# A nanobody on the phosphatase SixA: a walk through the interface, one variant at a time

Let's begin with the surface the binder covers. It has a greasy patch of proline, phenylalanine and leucine side chains, and around that patch sit many lysines and arginines, with a few acidic residues at one edge. The target is the phosphohistidine phosphatase SixA from a Tissierellia bacterium, an enzyme that removes phosphate from histidine; the sequence shown may be one domain of it. The binder is a nanobody. Every structure and every binding outcome here comes from a computer model, and none has been measured.

Target sequence: MSKYLILYRHGMAEDKEKSTDDDLRSLSLRGKKLLKKSVSGFKTMLGNHKNIKIYSSPKLRARETADMLSEELDLEDPIYLDFLGTGGSVRLLRDLVTDIEPETAAIIVGQQPFLSLWSQELSGTFLRFKKGTAACFKLPDEGGEAKAELTWYLQTREFVKIDEK

Starting binder sequence: QVQLVESGGGLVQAGGSLRLSCAASGRISSDDEMGWFRQAPGKEREFVAVVYGSGSDTDYAHSVKGRFTISRDNAKNTVYLQMNSLKPEDTAVYYCAVFVIISPLLYNLYWGQGTQVTVSS

Predicted starting complex, target first:
């Protein structure tokens, strides 16, 4: 059965001048508000799966994004993985993808440039990720050189509009 | 359609400094994103630093934060990497990269040929 990977760029963060350590730069107030407005549209695009898991870069802006998503989607707490924030290892990404169980949607919350590089590695398409952007890939049934299929790619404004009445 | 020419690599003692340059030519705009990656023998190419847009928005790998500074000169389409307090583990081939915006959704990725940096103890 199908497995999905969603690459999700963290929401809008505070300016770098507000923190001496970039890894501790948090979401801005506007970023939190926009992200929260977008969650219902993201849920619609995510759809139903037997399992939904969130993995996150340990950078604060990614953690806050992942925490908000897990809370709003009523999911278990995110799993924080160092390589998502510090090296973007393609090998470790492939190991993670291999371990995704059938009928699972895995959400990876991270930052640039790794998300774009991973989208190229997974699907051969070099996607741009604005803050709050997500891309969903259907993973191939078997390993080897088969590429993941990009099924959707949306920015925050599109997620907000999906549930607008 | 983009060519990248790196310079400034070489041999340096631990604790020393080097400044890398990468001149981009061809179809490039000030909105395109420029960065540096490196690859040590037997290892994956790894991210070092990136500068977004006009130059004030930057990111760095943990291993180089505080020691390396990326900057760009949009008039010359050139990105720089100032490397201070160099360590033997910084020894690698350094590659310039440009993420050329081709649409709201897509980049094209261009790599330089690489420049060797060797840090001796």
């Amino acid at each position: 059965m199908s497995k999905y990977l969603i690459l999700y760029r963290h929401g809008m963060a505070e300016d770098k001048e507000k923190s001496t350590d970039d890894d501790l730069r948090s979401l801005s107030l506007r970023g939190k508000k926009l992200l929260k407005k977008s969650v219902s549209g993201f849920k619609t695009m995510l759809g139903n799966h037997k399992n939904i898991k969130i993995y996150s870069s340990p950078k604060l802006r990614a953690r806050e994004t992942a925490d908000m998503l897990s809370e709003e989607l009523d999911l278990e707490d995110p799993i924080y993985l160092d390589f998502l924030g510090t090296g973007g290892s393609v090998r470790l990404l492939r190991d993670l993808v291999t371990d995704i169980e059938p009928e699972t949607a895995a959400i990876i919350v991270g930052q640039q440039p790794f998300l774009s590089l991973w989208s190229q590695e997974l699907s051969g398409t070099f996607l741009r990720f604005k803050k709050g952007t997500a891309a969903c890939f259907k993973l191939p049934d078997e390993g080897g050189e088969a590429k993941a299929e990009l099924t959707w790619y949306l920015q925050t404004r599109e997620f907000v509009k999906i549930d607008e009445k | 359609q983009v060519q990248l020419v790196e310079s400034g690599g070489g041999l340096v003692q631990a604790g020393g400094s080097l400044r890398l340059s990468c001149a981009a030519s061809g179809r490039i705009s000030s909105d395109d994103e420029m960065g540096w990656f490196r690859q040590a023998p037997g290892k994956e190419r790894e991210f070092v630093a990136v500068v977004y847009g006009s130059g004030s928005d930057t990111d760095y790998a943990h291993s180089v934060k505080g020691r390396f500074t990326i900057s760009r000169d949009n008039a010359k389409n050139t990105v720089y990497l100032q490397m201070n307090s160099l360590k033997p583990e910084d020894t690698a081939v350094y590659y310039c990269a440009v993420f050329v915006i081709i649409s709201p959704l897509l980049y094209n990725l261009y790599w330089g040929q690489g420049t060797q940096v060797t840090v001796s103890s």

Residues are numbered sequentially along each chain. In the starting model, the binder's third loop (CDR3) does much of the work. Its Phe99 packs against the target's Pro113 and Phe126, its Leu106 against the target's Leu127, and its Tyr107 and Leu109 against the target's Phe126. The second loop (CDR2) brings acidic residues to the target's Lys16 and Arg61. Each variant below is built on the best design so far, and you can pause after each replacement to guess what follows.

1. The first variant makes two CDR2 replacements, Tyr52Pro and Asp57Ser. Tyr52 packs on the target's Gln112, and Asp57 forms a salt bridge with the target's Lys16. The Tyr52Pro and Asp57Ser variant shows unchanged binding, as predicted by the model. Pro52 has no steady contact with the target, and Ser57 only just reaches Lys16. Perhaps neither original contact counts for much, or perhaps the two changes offset each other; the pair can't tell us. The starting design remains the best design so far.

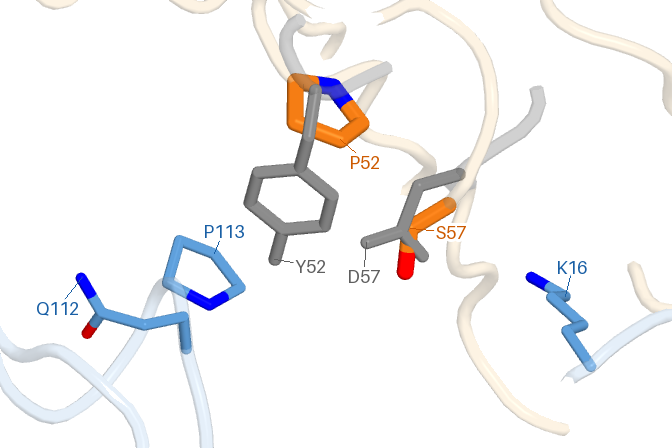
Close-up of Tyr52Pro and Asp57Ser with the target's Lys16, Gln112 and Pro113; old side chains are gray, new ones orange and target residues blue. In every panel, a dashed line is a polar contact in that particular model; a bond that most other predictions lack is treated as absent in the text.

2. Now to CDR3, with Pro104Glu and Tyr107Phe together. Pro104 offers a backbone hydrogen bond to the target's Arg128. Tyr107 packs on the target's Ser116, Phe126, Leu127 and Arg128, and pairs backbone to backbone with Phe126. In the Pro104Glu and Tyr107Phe variant, the interaction with the target is predicted to be strengthened. Glu104 now lies near the target's Arg128, Lys130 and Arg157, though only loosely, while Phe107 keeps most of the old packing and the backbone pairing. A negative charge among positive ones is a likely help, but the two replacements arrive together, so neither gets the credit yet. Both are carried forward.

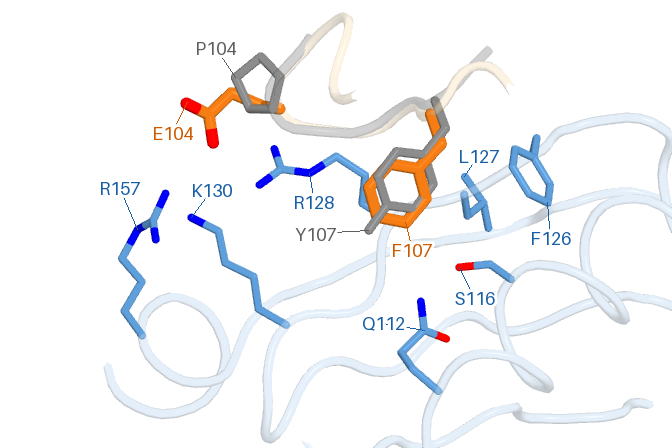
Close-up of Pro104Glu and Tyr107Phe with the target's Gln112, Ser116, Phe126, Leu127, Arg128, Lys130 and Arg157.

3. The next variant is Leu105Ala, one step along the same loop. Leu105 pairs backbone to backbone with the target's Arg128 and packs on the target's Tyr153. Quick pass on Leu105Ala: it seems to help binding, according to the model. Ala105 keeps both of those contacts, and elsewhere the binder's Glu44 gains contacts with the target's Ser89 and Val90. The likely reading is that the larger leucine side chain isn't needed here. Ala105 joins the best design so far.

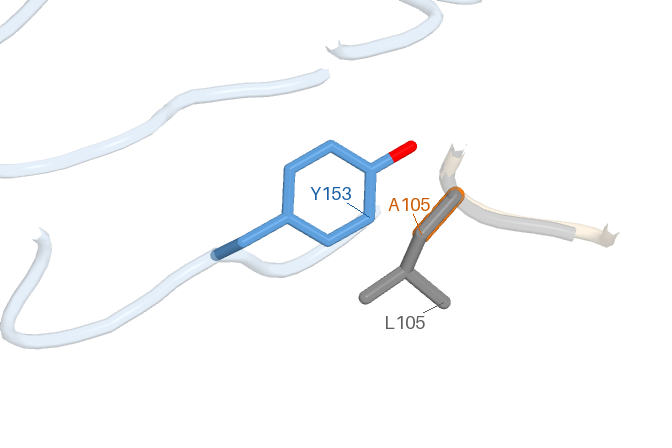
Close-up of Leu105Ala with the target's Tyr153.

4. Next comes Ile101Arg. Ile101, also in CDR3, packs its greasy side chain on the target's Arg128. Carrying Ile101Arg, the binder is predicted to be badly impaired in binding relative to the best design so far. The model no longer settles on a reliable arrangement of the two chains, so there are no new contacts to read. A plausible cause is charge: the replacement sets a positive side chain against a positive part of the target. The best design so far keeps Ile101.

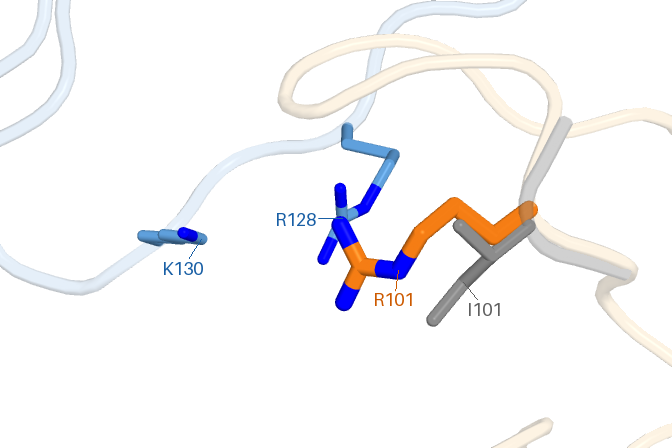
Close-up of Ile101Arg, laid onto the earlier design's pose, with the target's Arg128 and Lys130.

5. Ser103Glu puts an acid two positions further on. Ser103 touches the target through a backbone hydrogen bond to Arg128. The Ser103Glu variant shows unchanged binding in the model's estimate. Glu103 makes only slight contact with Arg128. Around it, the binder's Glu104 gains a salt bridge with Arg128 and Asp57 gains one with the target's Lys131, while Glu44 loses its contacts with Ser89 and Val90. These gains and losses may simply balance. The best design so far stays as it is.

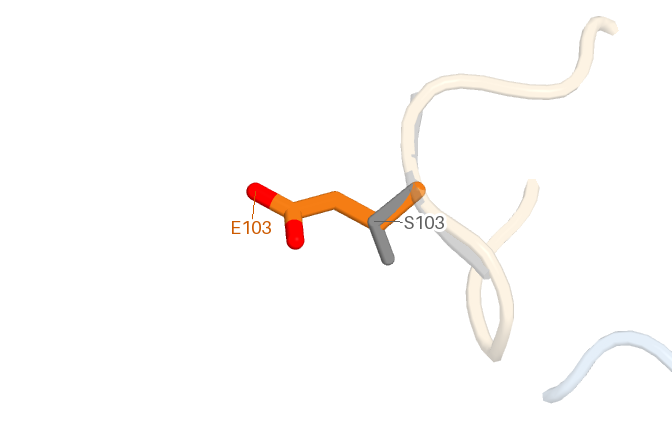
Close-up of Ser103Glu; no target residue is close enough to be drawn.

6. Here two CDR3 positions change at once, Ala105Tyr and Phe107Gln. Ala105 has its backbone pairing with the target's Arg128 and its packing on Tyr153; Phe107 packs on the target's Ser116, Phe126 and Arg128 and pairs with Phe126 through the backbone. In the Ala105Tyr and Phe107Gln variant, the interaction with the target is predicted to be weakened. Tyr105 keeps the old contacts and adds a hydrogen bond to the target's Glu158. Gln107 also makes a hydrogen bond, to Ser116, and still touches Phe126 and Arg128. So extra polar contacts don't rescue the pair. Glutamine is probably a poor match for a greasy neighbor such as Phe126, though the blame can't be divided with certainty. Neither replacement is kept.

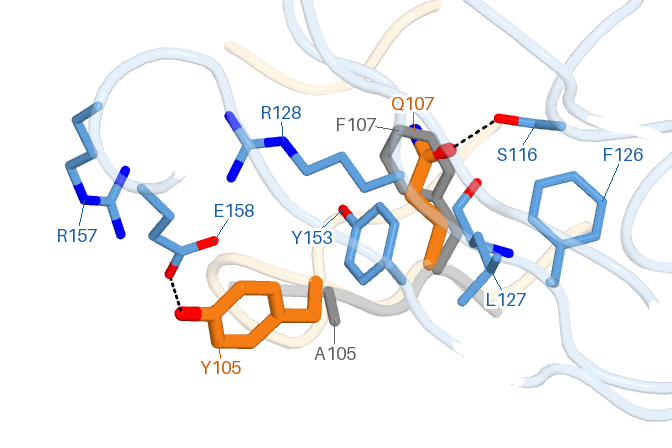
Close-up of Ala105Tyr and Phe107Gln with the target's Ser116, Phe126, Leu127, Arg128, Tyr153, Arg157 and Glu158.

7. We return to position 101 with Ile101Trp, where Ile101 packs on the target's Arg128. Quick pass on Ile101Trp: it seems to hurt binding severely, by the model's prediction. Trp101 still packs on Arg128, so the local contact survives, but the binder's Glu33 loses its hydrogen bond to the target's Gln112 and Phe99 loses its packing on Ser116. The contacts don't fully explain so large a drop; the sheer size of tryptophan is a reasonable suspect. Ile101 stays in the best design so far.

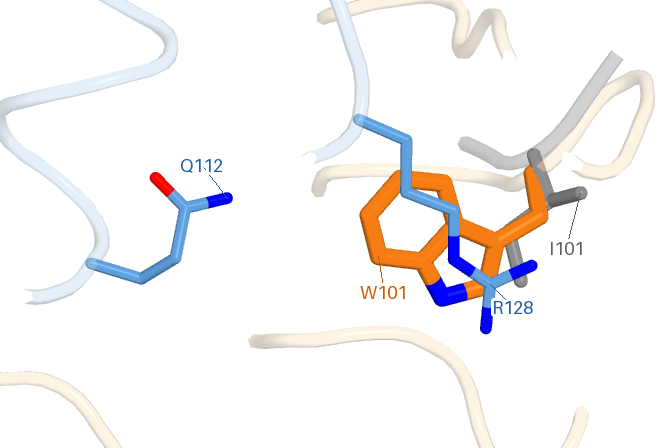
Close-up of Ile101Trp with the target's Gln112 and Arg128.

8. Leu109Phe sits near the end of CDR3, where Leu109 packs on the target's Phe126. Carrying Leu109Phe, the binder is predicted to be unchanged in binding relative to the best design so far. Phe109 keeps Phe126 and adds the target's Leu117, while the binder's Phe107 gives up its own packing on Phe126. One greasy contact seems to be traded for another. The best design so far keeps Leu109.

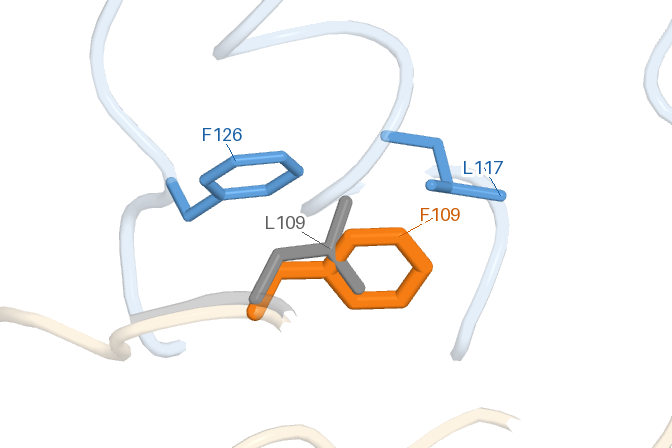
Close-up of Leu109Phe with the target's Leu117 and Phe126.

9. Back in CDR2, the replacement is Tyr52Phe, which removes a single hydroxyl group. Tyr52 now packs on the target's Gln112 and also hydrogen-bonds to that residue's backbone. The Tyr52Phe variant shows better predicted binding. Phe52 keeps the packing and loses the hydrogen bond, so the listed contacts don't explain the gain. Perhaps the less polar ring is simply easier to bury. Phe52 is carried forward.

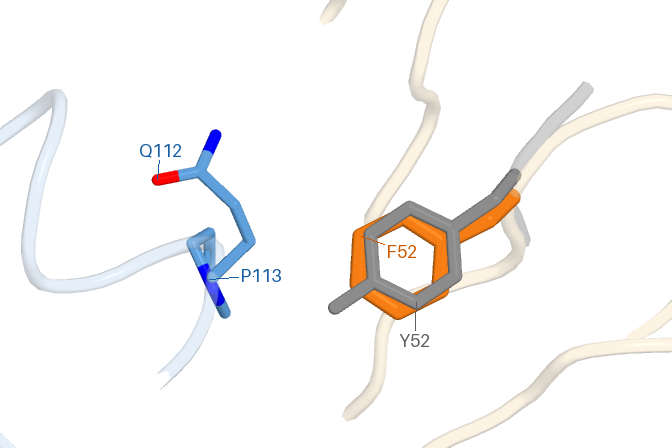
Close-up of Tyr52Phe with the target's Gln112 and Pro113.

10. Phe107Trp tests a larger aromatic side chain where Phe107 packs on the target's Ser116, Phe126 and Arg128. In the Phe107Trp variant, the interaction with the target is predicted to be weakened. Trp107 keeps the backbone pairing with Phe126 and gains hydrogen bonds to Ser116 and to the backbone of Leu127. Even so, the binder's Glu33 loses its hydrogen bond to Gln112, and Phe99 its packing on Ser116. Tryptophan is probably too big for this spot. Phe107 stays.

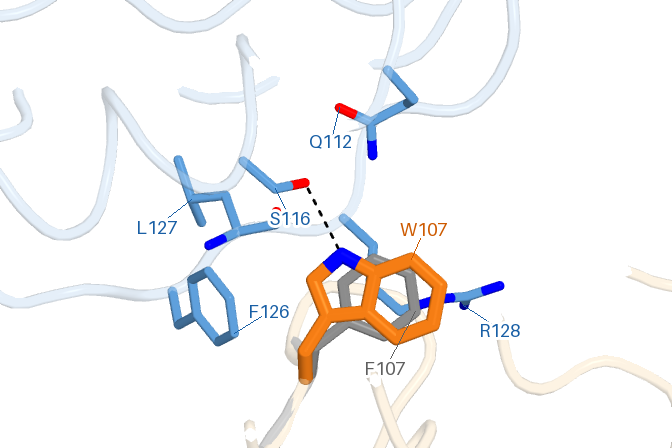
Close-up of Phe107Trp with the target's Gln112, Ser116, Phe126, Leu127 and Arg128.

11. This variant pairs Ser103Leu with Asn108Ser. Ser103 has its backbone hydrogen bond to the target's Arg128, and Asn108 makes only marginal contact with Phe126. Quick pass on Ser103Leu with Asn108Ser: the pair seems binding-neutral in the model. Leu103 and Ser108 both stay at the fringe of the target, while the binder's Glu104 picks up contacts with Arg128. Side chains that touch so little probably matter little. The best design so far is unchanged.

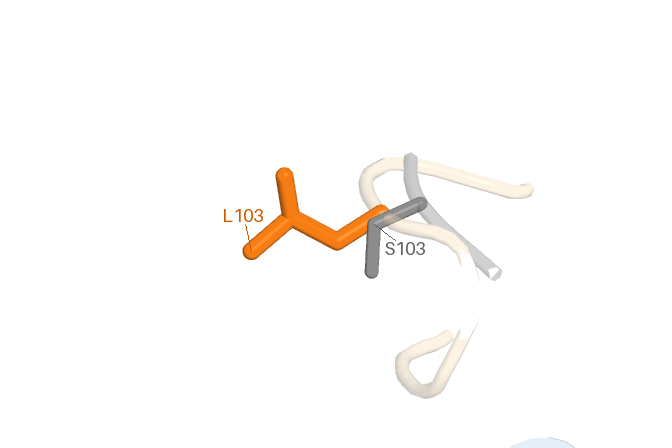
Close-up of Ser103Leu; no target residue is close enough to be drawn.

12. Phe107Tyr puts a hydroxyl group back on the ring that packs on the target's Ser116, Phe126 and Arg128. Carrying Phe107Tyr, the binder is predicted to be impaired in binding relative to the best design so far. Tyr107 keeps every contact of Phe107 and adds Leu127, but some CDR2 contacts go, including the salt bridge from the binder's Asp57 to the target's Arg25. The added polar group may be unwelcome beside Phe126. This variant tests the position alone, and it suggests that Phe107 contributes to the earlier gain made alongside Glu104. Phe107 stays.

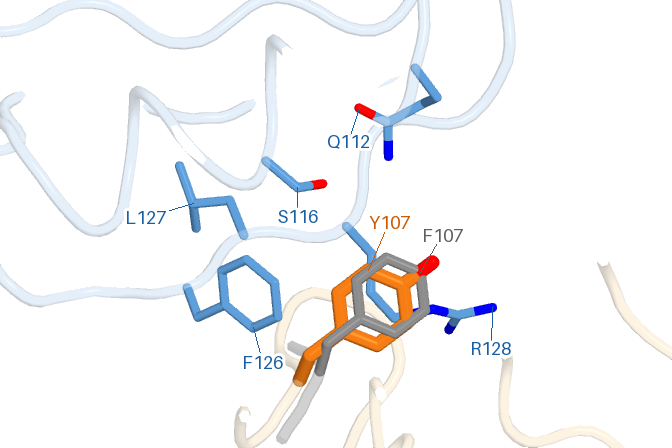
Close-up of Phe107Tyr with the target's Gln112, Ser116, Phe126, Leu127 and Arg128.

13. Val50Trp enlarges a CDR2 side chain that packs on the target's Pro113. The Val50Trp variant shows better binding, again as a prediction. Trp50 packs on the same proline, although the binder's Glu44 loses a hydrogen bond to Ser89 and Phe107 its packing on Ser116. The broad aromatic side chain likely offers Pro113 more greasy surface than valine can. Trp50 is carried forward.

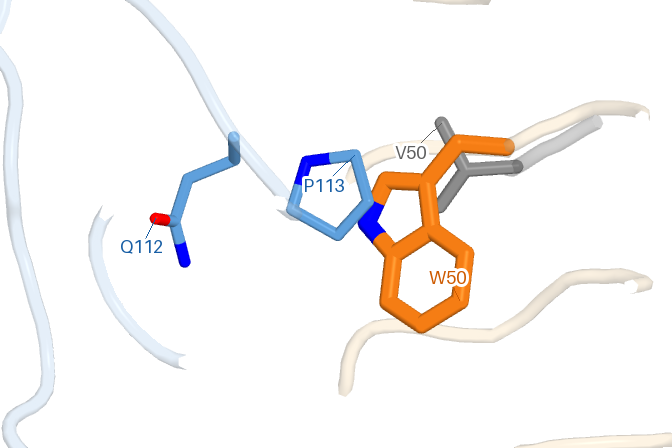
Close-up of Val50Trp with the target's Gln112 and Pro113.

14. Phe99Leu swaps an aromatic side chain for a smaller greasy one. Phe99 packs on the target's Pro113, Ser116, Leu117 and Phe126. In the Phe99Leu variant, the interaction with the target is predicted to be greatly weakened. The model can't place the binder with any confidence, so no new contacts can be described. Leucine is greasy too, so what is missing is probably the size and flatness of the aromatic ring. Phe99 stays in the best design so far.

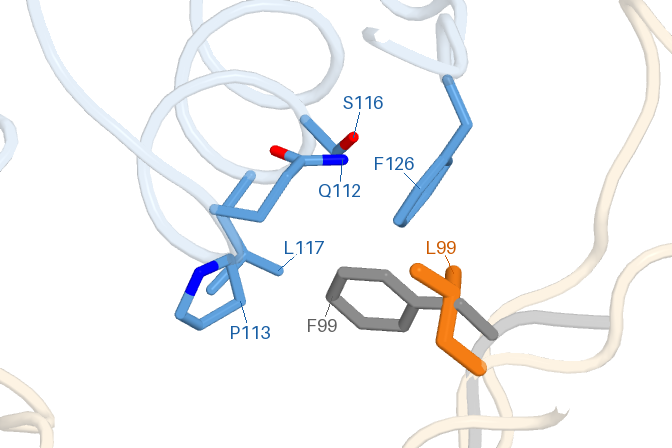
Close-up of Phe99Leu with the target's Gln112, Pro113, Ser116, Leu117 and Phe126.

15. Thr58Tyr changes a CDR2 residue that hydrogen-bonds to the target's Lys16. Quick pass on Thr58Tyr: it seems binding-neutral, as far as the model can tell. Tyr58 packs on Lys16 and bonds to it through its backbone instead, while the binder's Glu33 loses its contacts with Gln112. One way of holding Lys16 appears about as good as the other. The best design so far keeps Thr58.

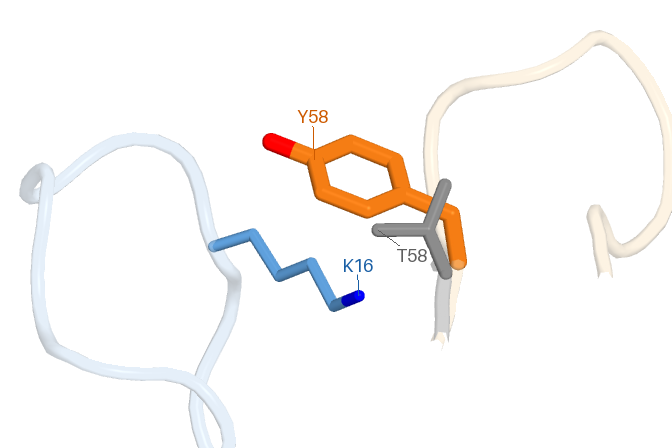
Close-up of Thr58Tyr with the target's Lys16.

The overall best design therefore carries Val50Trp, Tyr52Phe, Pro104Glu, Leu105Ala and Tyr107Phe, and its predicted binding is far better than that of the starting design.

Final binder sequence: QVQLVESGGGLVQAGGSLRLSCAASGRISSDDEMGWFRQAPGKEREFVAWVFGSGSDTDYAHSVKGRFTISRDNAKNTVYLQMNSLKPEDTAVYYCAVFVIISEALFNLYWGQGTQVTVSS

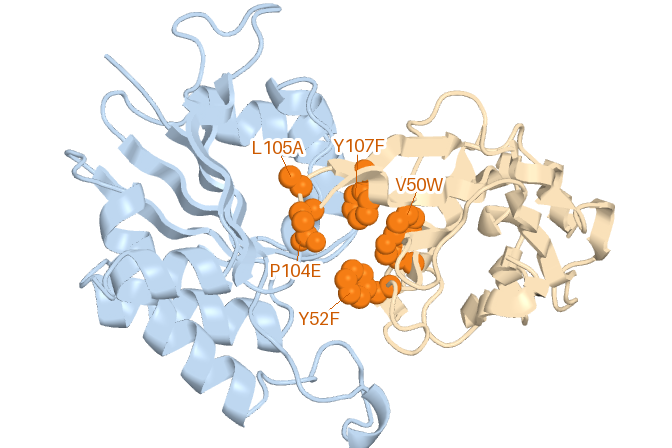
The whole final complex, with the target in pale blue, the binder in pale orange and the side chains that differ from the start as orange spheres.

So what does this target want from a binder? The predictions favor an aromatic core facing the greasy patch. Position 99 needs phenylalanine rather than leucine, against the target's Pro113, Leu117 and Phe126. Position 107 favors phenylalanine over tyrosine or tryptophan, and glutamine also fares worse there, though only in company with Ala105Tyr. Position 50 gains from tryptophan against Pro113, and position 52 prefers phenylalanine to tyrosine beside Gln112.

Position 101 calls for isoleucine: both arginine and tryptophan are predicted to be very costly, so avoid positive charge and great bulk there. At position 105, alanine beats leucine, and tyrosine remains in doubt because it is tested only with Phe107Gln.

Around the core, acidic side chains suit the target's lysines and arginines. In the final model Glu104 bridges to Lys130 and Arg157, a sensible match, though its own share of the gain is never isolated. Not every charge is essential: losing Asp57 together with Tyr52 costs nothing in the predictions. Positions 58, 103 and 109 tolerate the replacements tried, so they look like places to adjust other properties rather than to seek stronger binding.